Researcher: The target is a DUF4440 domain-containing protein from a Verrucomicrobiota bacterium.

Target sequence: MNKTKILAVYLLLMGGNAIALTEEEAKARVIAQEKAWSDAVIHHDIAKVASLLADDFIGTDGRGFVTDKAAELKEAEPPAPDSTAPRLVREDLSDFTARIYADTAILNLANTAHFSSKGKETTIKYRRTTVWVHDSSGWRCVSFHASRVVEPPTD

Starting nanobody, numbered sequentially: QVQLQESGGGLVQSGGSLRLSCAASRNIFSINLTGWYRQAPGNQRELVASITSDGTTKYVDSVKGRFTISRDIAENTVYLQMNSLNPEDTAVYYCKGSQPGRYFTYSYWGKGTQVTVSS

A model of the two together, with the target as the first chain:
């Protein structure tokens, strides 16, 4: 009676085999890609960030500004050695929900971003949605949207 | 690397006009060209005129009515039309762009173009 949902990722290469993924396998892969993106940014692995983003990637950050792949690569660069500017030092990603629609995945997650500025660390909490598309090169992020978490009034 | 390129500076007599242009280097779609600044010798760089993505402009009081900032979205170019120039307008003029990343906004400056107004 019950059928496992299968995301059929057709690697229809000439003479190639189709690879079928369970929905759970696809969710796990996309969650791993999101974590790899965060890790690559923190460790300034620009090549890895570039490999995870679609060339036509467009995002909206927690301030409401539009960003793109070039801007994300710029932000992955290491800070100048003598910089006193604020910098991202860690992201804590949690509370993942993944939904698969054919070759497209939509992730929702919590993100606590940790910044350092002049020796002081601060945090900002975000809720993030990312959209991933699978093709012959794997899962790539095509869009991202973040909202800053605002505590409701206690009154 | 993002580079902004100014042009249109030069020597002009008092009362004259110049038009400055600034463009970003090719293939940079996220750069918002946001304004013009100037720096005279011995002074700090100061805002002259700015333009937001929705087209709202601001001017420092000393140039209001004389200077006009405008933008050509298709060419990704920003202009400063400078009329009724006087010697106090003599400075190096810099264009500024901004590029939002996920958490921070990065500023880019042009190399500057000299404007010299003779009396």
């Amino acid at each position: 009676m019950n059928k496992t949902k299968i995301l059929a990722v057709y690697l229809l290469l000439m003479g190639g085999n189709a690879i079928a993924l369970t929905e759970e396998e696809a969710k796990a892969r996309v969650i791993a890609q999101e974590k790899a993106w965060s890790d690559a940014v923190i460790h300034h692995d620009i090549a890895k960030v570039a490999s995870l983003l679609a060339d036509d990637f467009i995002g909206t950050d927690g301030r409401g500004f539009v960003t793109d792949k070039a801007a994300e690569l710029k932000e992955a660069e290491p800070p100048a050695p003598d910089s006193t500017a604020p910098r991202l030092v860690r992201e804590d990603l949690s509370d993942f929900t993944a939904r698969i629609y054919a070759d497209t995945a939509i992730l929702n997650l919590a993100n606590t971003a940790h910044f350092s500025s002049k020796g002081k660390e601060t945090t900002i909490k975000y809720r993030r949605t990312t959209v991933w598309v699978h093709d012959s090169s794997g899962w790539r992020c095509v869009s991202f949207h973040a909202s800053r978490v605002v505590e409701p009034p206690t009154d | 690397q993002v580079q902004l390129q100014e042009s249109g500076g030069g020597l002009v007599q008092s009362g004259g006009s110049l038009r400055l242009s600034c463009a970003a280097s090719r293939n940079i779609f996220s750069i918002n060209l946001t304004g013009w600044y100037r720096q005279a010798p011995g002074n700090q760089r100061e805002l002259v005129a700015s333009i937001t993505s929705d087209g709202t402009t601001k001017y420092v009081d000393s140039v209001k009515g004389r200077f006009t900032i405008s933008r050509d979205i298709a060419e990704n170019t920003v202009y400063l039309q400078m009329n009724s120039l006087n010697p106090e307008d003599t400075a190096v003029y810099y264009c500024k762009g901004s590029q939002p990343g996920r958490y921070f906004t990065y500023s880019y400056w042009g190399k500057g173009t000299q404007v010299t107004v003779s009396s």

Modeller: All structures and binding effects here come from computation rather than measurement.

Researcher: Is the target predicted to be bound less tightly after T105D+Y106P?

Modeller: Yes, far less tightly. In the binder's CDR3, T105 hydrogen-bonds to target R63, while Y106 rests against target K74 and E75 and hydrogen-bonds to E75. The edited binder has no reliable pose. Proline removes the aromatic ring and constrains the backbone, but either edit could be responsible.

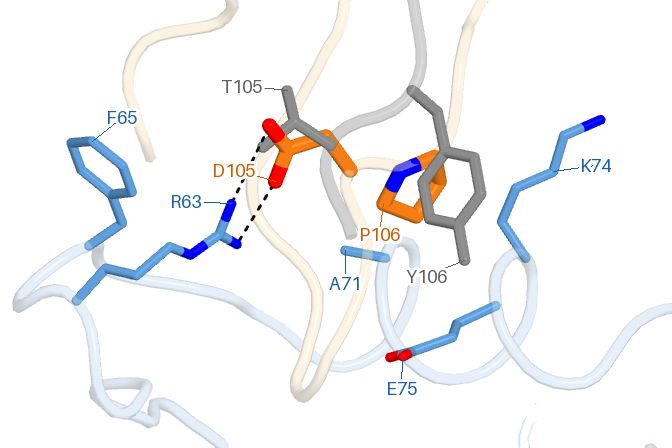
T105D+Y106P near target R63, K74 and E75, with old side chains gray, new ones orange and target residues blue. Dashes in these pictures mark polar contacts in a single prediction; the text follows the consensus of the predictions, so the two can differ.

Researcher: Is T56S expected to enhance or reduce affinity?

Modeller: Expected to do neither. This CDR2 position has no consistent target contact as threonine or serine, so the missing methyl probably matters little. The starting design remains the running best.

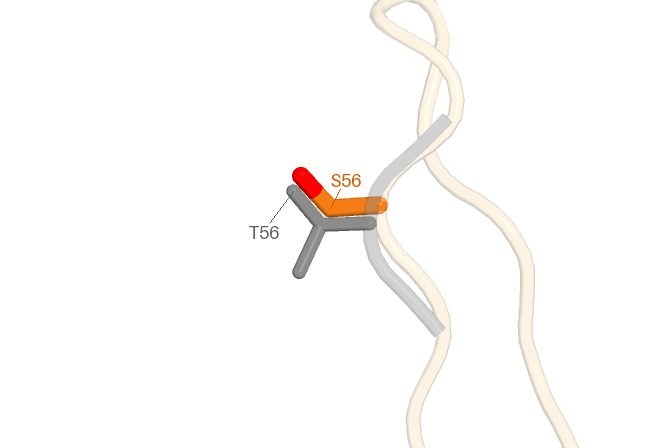
T56S, with the old binder overlaid on the new pose and no target residue close enough to draw.

Researcher: Suppose Y106D is introduced. What happens to binding?

Modeller: It probably weakens greatly. The ring lying against target K74 and E75 is gone, and no dependable pose emerges. Aspartate is likely too short to replace that packing, and its charge may repel E75.

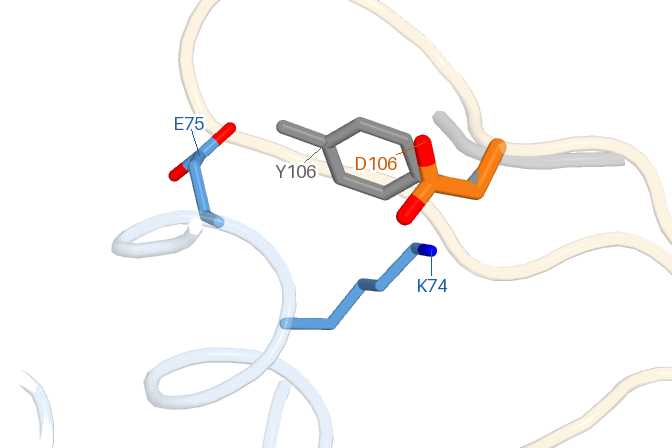
Y106D overlaid on the earlier pose, beside target K74 and E75.

Researcher: What does Q99D+F104M do to predicted affinity?

Modeller: Reduces it sharply. Binder Q99 sits against target A71. Binder F104 packs against target E75, P86, R87 and F115, and its backbone hydrogen-bonds to R63 and E75. With both CDR3 residues replaced, the binder cannot be placed with confidence, and the effects of the added charge and the lost ring cannot be separated.

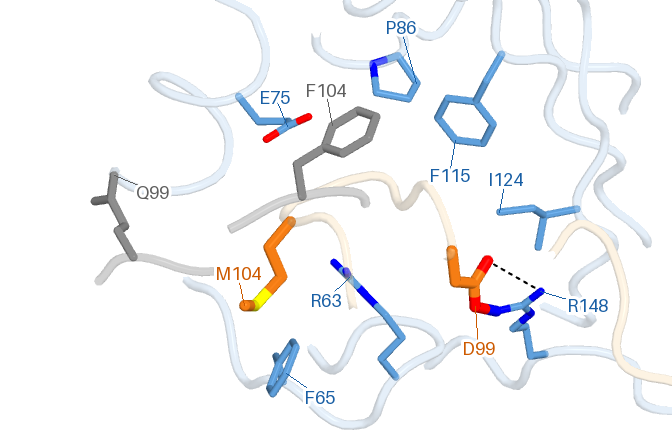
Q99D+F104M, with target R63, E75, P86 and F115.

Researcher: Tighter or looser predicted binding after Q99E alone?

Modeller: Much looser. The contact with target A71 gives way to an uncertain pose. Glutamate is about the size of glutamine, which points to charge as the problem, plausibly because target D68, E72 and E75 make this region acidic.

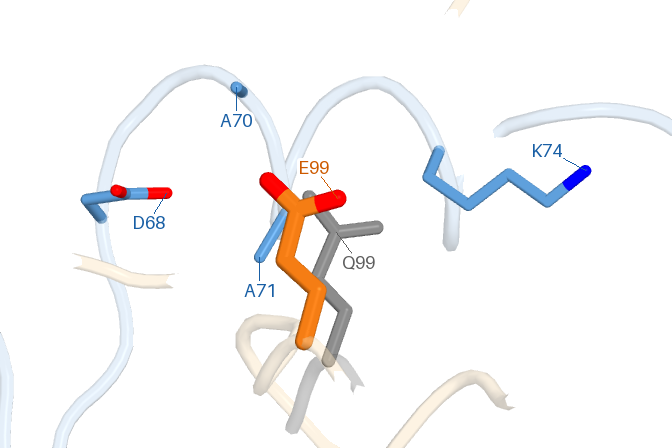
Q99E overlaid on the earlier pose, near target D68, A71 and K74.

Researcher: Is the target predicted to be bound less tightly after G101A+S107N?

Modeller: No, more tightly. In CDR3, A101 keeps the glycine's backbone hydrogen bond to target R63 and adds packing against A71 and E75. Its methyl may fill a small gap. Position 107 has no lasting contact before or after, so the contacts point toward alanine, though neither edit is tested alone. Both enter the running best.

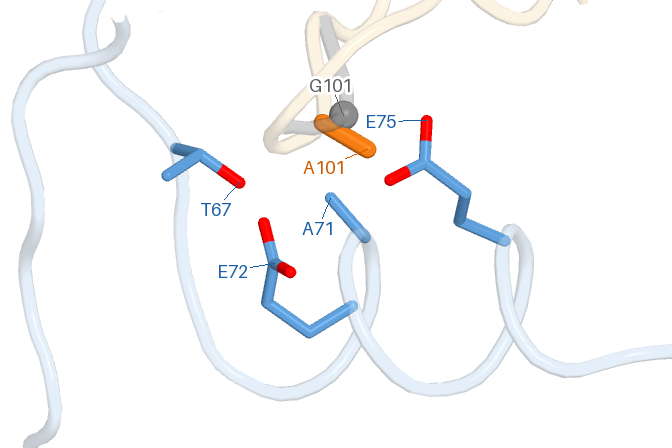
G101A, with target T67, A71, E72 and E75.

Researcher: Is I31L+F104G+Y106F expected to enhance or reduce affinity?

Modeller: Expected to reduce it greatly. G104 keeps both backbone hydrogen bonds but loses all the packing against target E75, P86, R87 and F115. F106 still lies against K74 and E75, without the hydroxyl that bonds to E75. Position 31, in CDR1, makes no regular contact either way. The missing ring at 104 seems the likeliest cost, although this candidate does not isolate it.

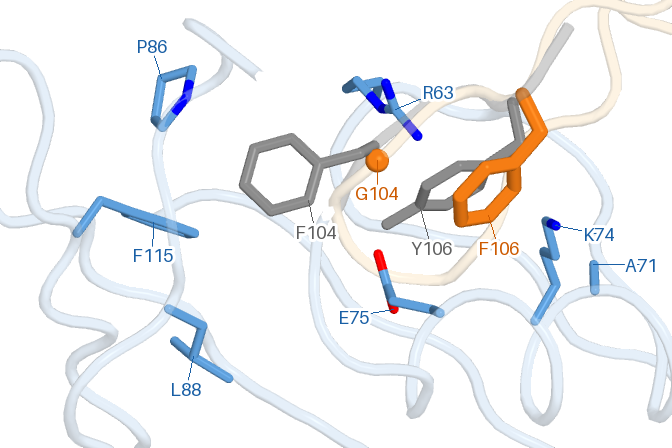
F104G+Y106F, with target K74, E75, P86 and F115.

Researcher: Suppose P100R+F104V+Y106F is introduced. What happens to binding?

Modeller: It probably weakens. Like proline, R100 packs against target F65 and makes a backbone hydrogen bond to T67. V104 retains only its contacts with E75, and F106 again packs without the hydrogen bond.

Elsewhere, the backbones of binder F29 and S30 gain hydrogen bonds to target D68, and binder Y103 gains packing on E75. But binder R102 loses its salt bridge to E91 and backbone bond to E75. The loop may sit differently with a smaller residue at 104.

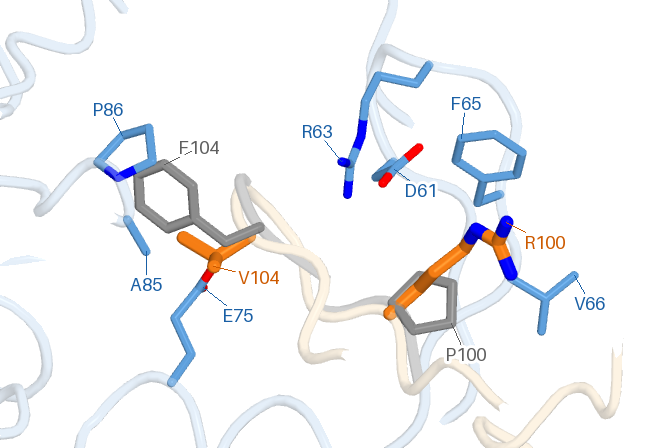
P100R+F104V, with target R63, F65, E75 and P86.

Researcher: What does P100R+F104Y+Y106P do to predicted affinity?

Modeller: Reduces it severely. No trustworthy pose remains to show the contacts with target F65, the P86 and F115 patch, or K74 and E75. R100 is compatible with a pose in the previous candidate, so suspicion falls more on the added hydroxyl at 104 or the proline at 106.

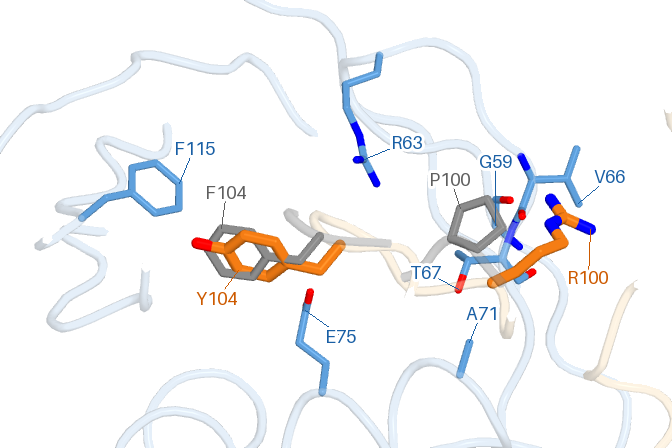
P100R+F104Y overlaid on the earlier pose, near target R63, T67, E75 and F115.

Researcher: Tighter or looser predicted binding after Y106R?

Modeller: Far looser. Arginine might seem a good partner for target E75, yet the pose becomes uncertain. Both charges now fail here, while candidates with phenylalanine keep a pose. That suggests the K74 and E75 side chains offer a surface best suited to an aromatic ring.

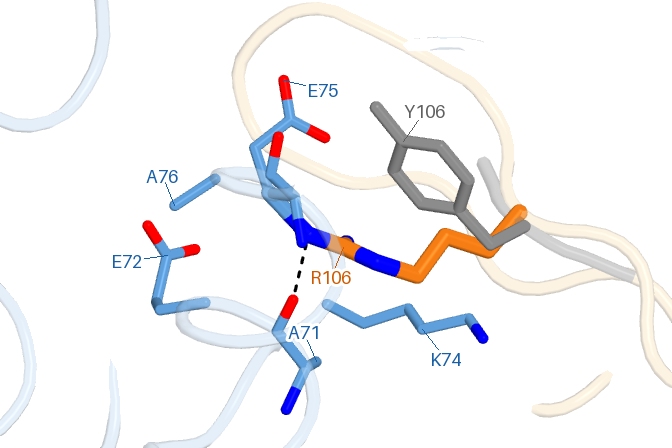
Y106R, with target E72, K74 and E75.

Researcher: Is the target predicted to be bound less tightly after P100F?

Modeller: No, more tightly. F100 keeps the packing on target F65 and the backbone hydrogen bond to T67, and its larger ring plausibly covers F65 better. Binder Y103 gains packing on target E75, while binder Y106 loses its hydrogen bond to E75, so that bond appears dispensable. P100F joins the running best.

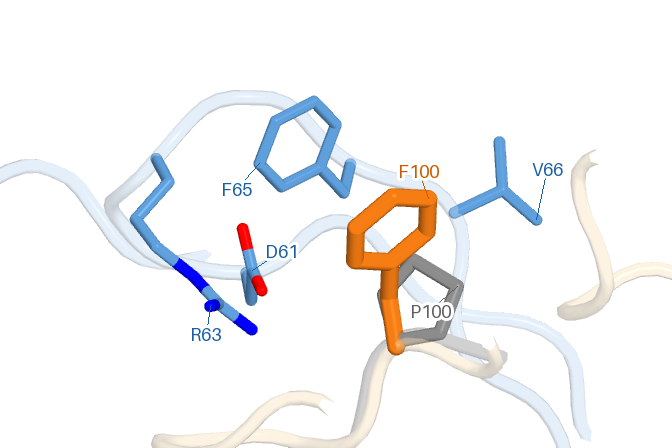
P100F, with target D61, R63, F65 and V66.

Researcher: Is Y108K expected to enhance or reduce affinity?

Modeller: Expected to reduce it. Binder Y108, late in CDR3, only grazes target K74, and lysine makes no stable contact. So small a change in contacts hardly explains the result. Repulsion from K74 or poorer support for the loop is possible.

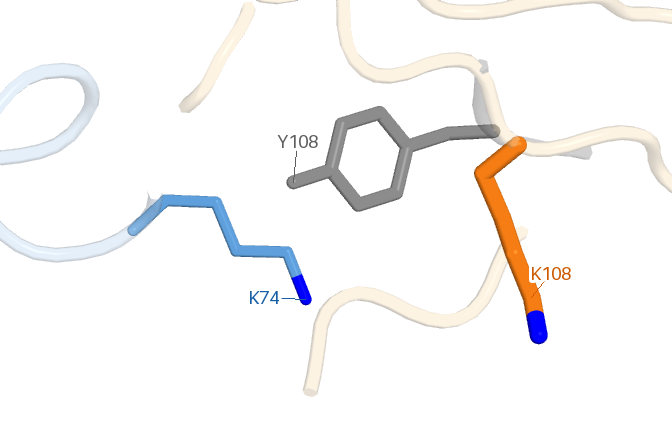
Y108K beside target K74.

Researcher: Suppose F100Y+R102I+Y103E is introduced. What happens to binding?

Modeller: It probably weakens drastically. Binder R102 packs against target W37 and F144 and forms salt bridges with E72 and E91, despite the like charge of R128 nearby. Binder Y103 packs against E75, L88, E91, A113, F115 and Y126, and hydrogen-bonds to E91, N111 and R128.

The edited binder finds no convincing pose. Isoleucine cannot form those salt bridges, and glutamate puts negative charge where a ring meets E91. These seem costlier than a hydroxyl added beside target F65 by F100Y, but the three edits are not separated.

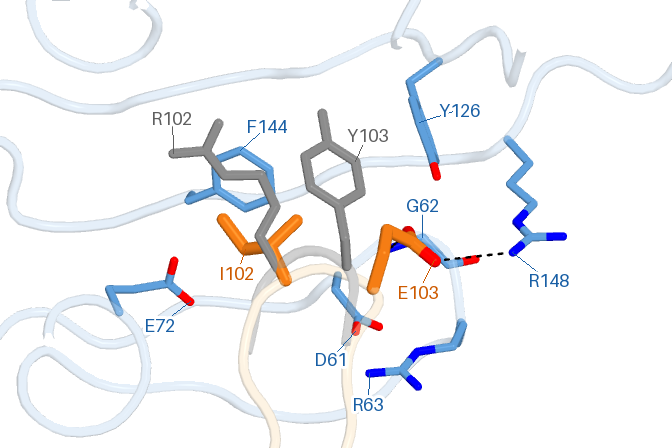
R102I+Y103E, with target R63, E72, Y126 and F144.

Researcher: What does F104I alone do to predicted affinity?

Modeller: Reduces it. Isoleucine keeps its contacts with target E75 but loses the packing on P86, R87 and F115 and the backbone bond to R63. Binder R102 also loses its E91 salt bridge and E75 backbone bond, and binder Y103 its bond to R128. This resembles the valine candidate and suggests that the phenylalanine ring both reaches its own patch and helps seat its neighbours.

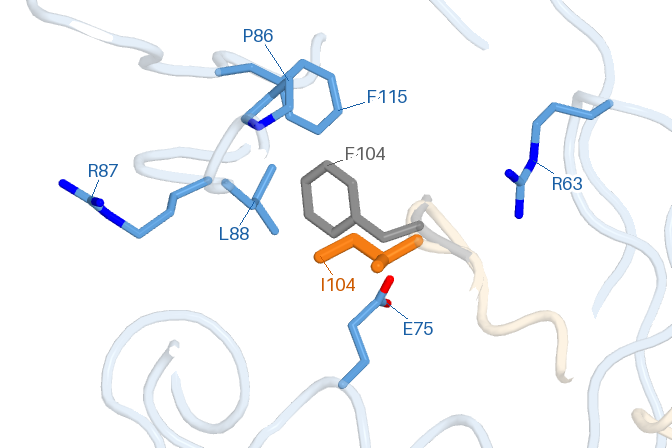
F104I, with target R63, E75, P86, R87 and F115.

Researcher: Tighter or looser predicted binding after I28F+F29S+N32K?

Modeller: Tighter. All three lie in CDR1. N32 has no persistent contact, whereas K32 packs against target V66 and forms a salt bridge with D68. S29 gives up phenylalanine's packing on target I58 and only brushes D68, and position 28 has no steady partner either way. The new charge pair is a plausible source of the gain, though it is not tested alone. All three enter the running best.

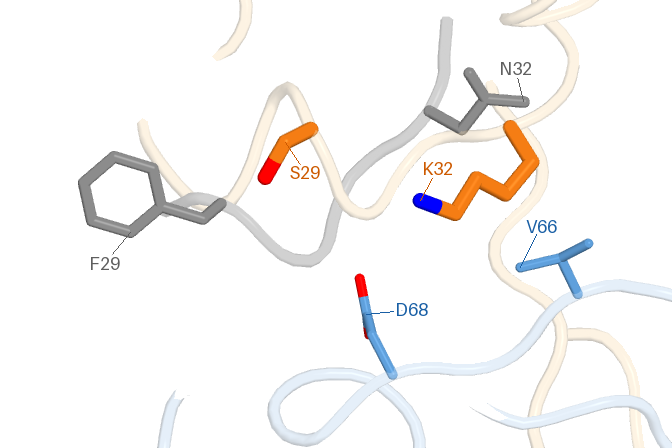
F29S+N32K near target V66 and D68, with the old binder overlaid on the new pose.

Researcher: Which design is best overall?

Modeller: That last candidate, which carries I28F+F29S+N32K+P100F+G101A+S107N. It has a confident modelled interface and is predicted to bind far better than the start.

Final sequence: QVQLQESGGGLVQSGGSLRLSCAASRNFSSIKLTGWYRQAPGNQRELVASITSDGTTKYVDSVKGRFTISRDIAENTVYLQMNSLNPEDTAVYYCKGSQFARYFTYNYWGKGTQVTVSS

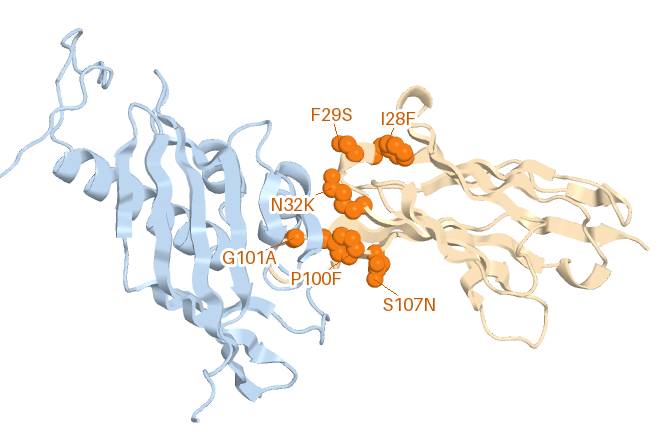
The final complex, with the target pale blue, the binder pale orange and side chains that differ from the start as orange spheres.

Researcher: What does this target want from a binder?

Modeller: The predictions favor an interface carried by CDR3. At its centre are binder R102, pairing with target E72 and E91, Y103, combining ring packing with hydrogen bonds, and F104, reaching P86, R87 and F115. Around them, they favor phenylalanine at 100 against target F65, a small alanine at 101, neutral glutamine at 99 and tyrosine at 106 and 108. Binder T105 keeps its hydrogen bond to target R63, while in CDR1, S30 and a positively charged K32 engage D68.

They disfavor an acid at 99, either charge at 106, lysine at 108, a smaller aliphatic side chain or glycine at 104, and replacing R102 and Y103 together. Both candidates with proline at 106 also fare badly, though each carries other edits.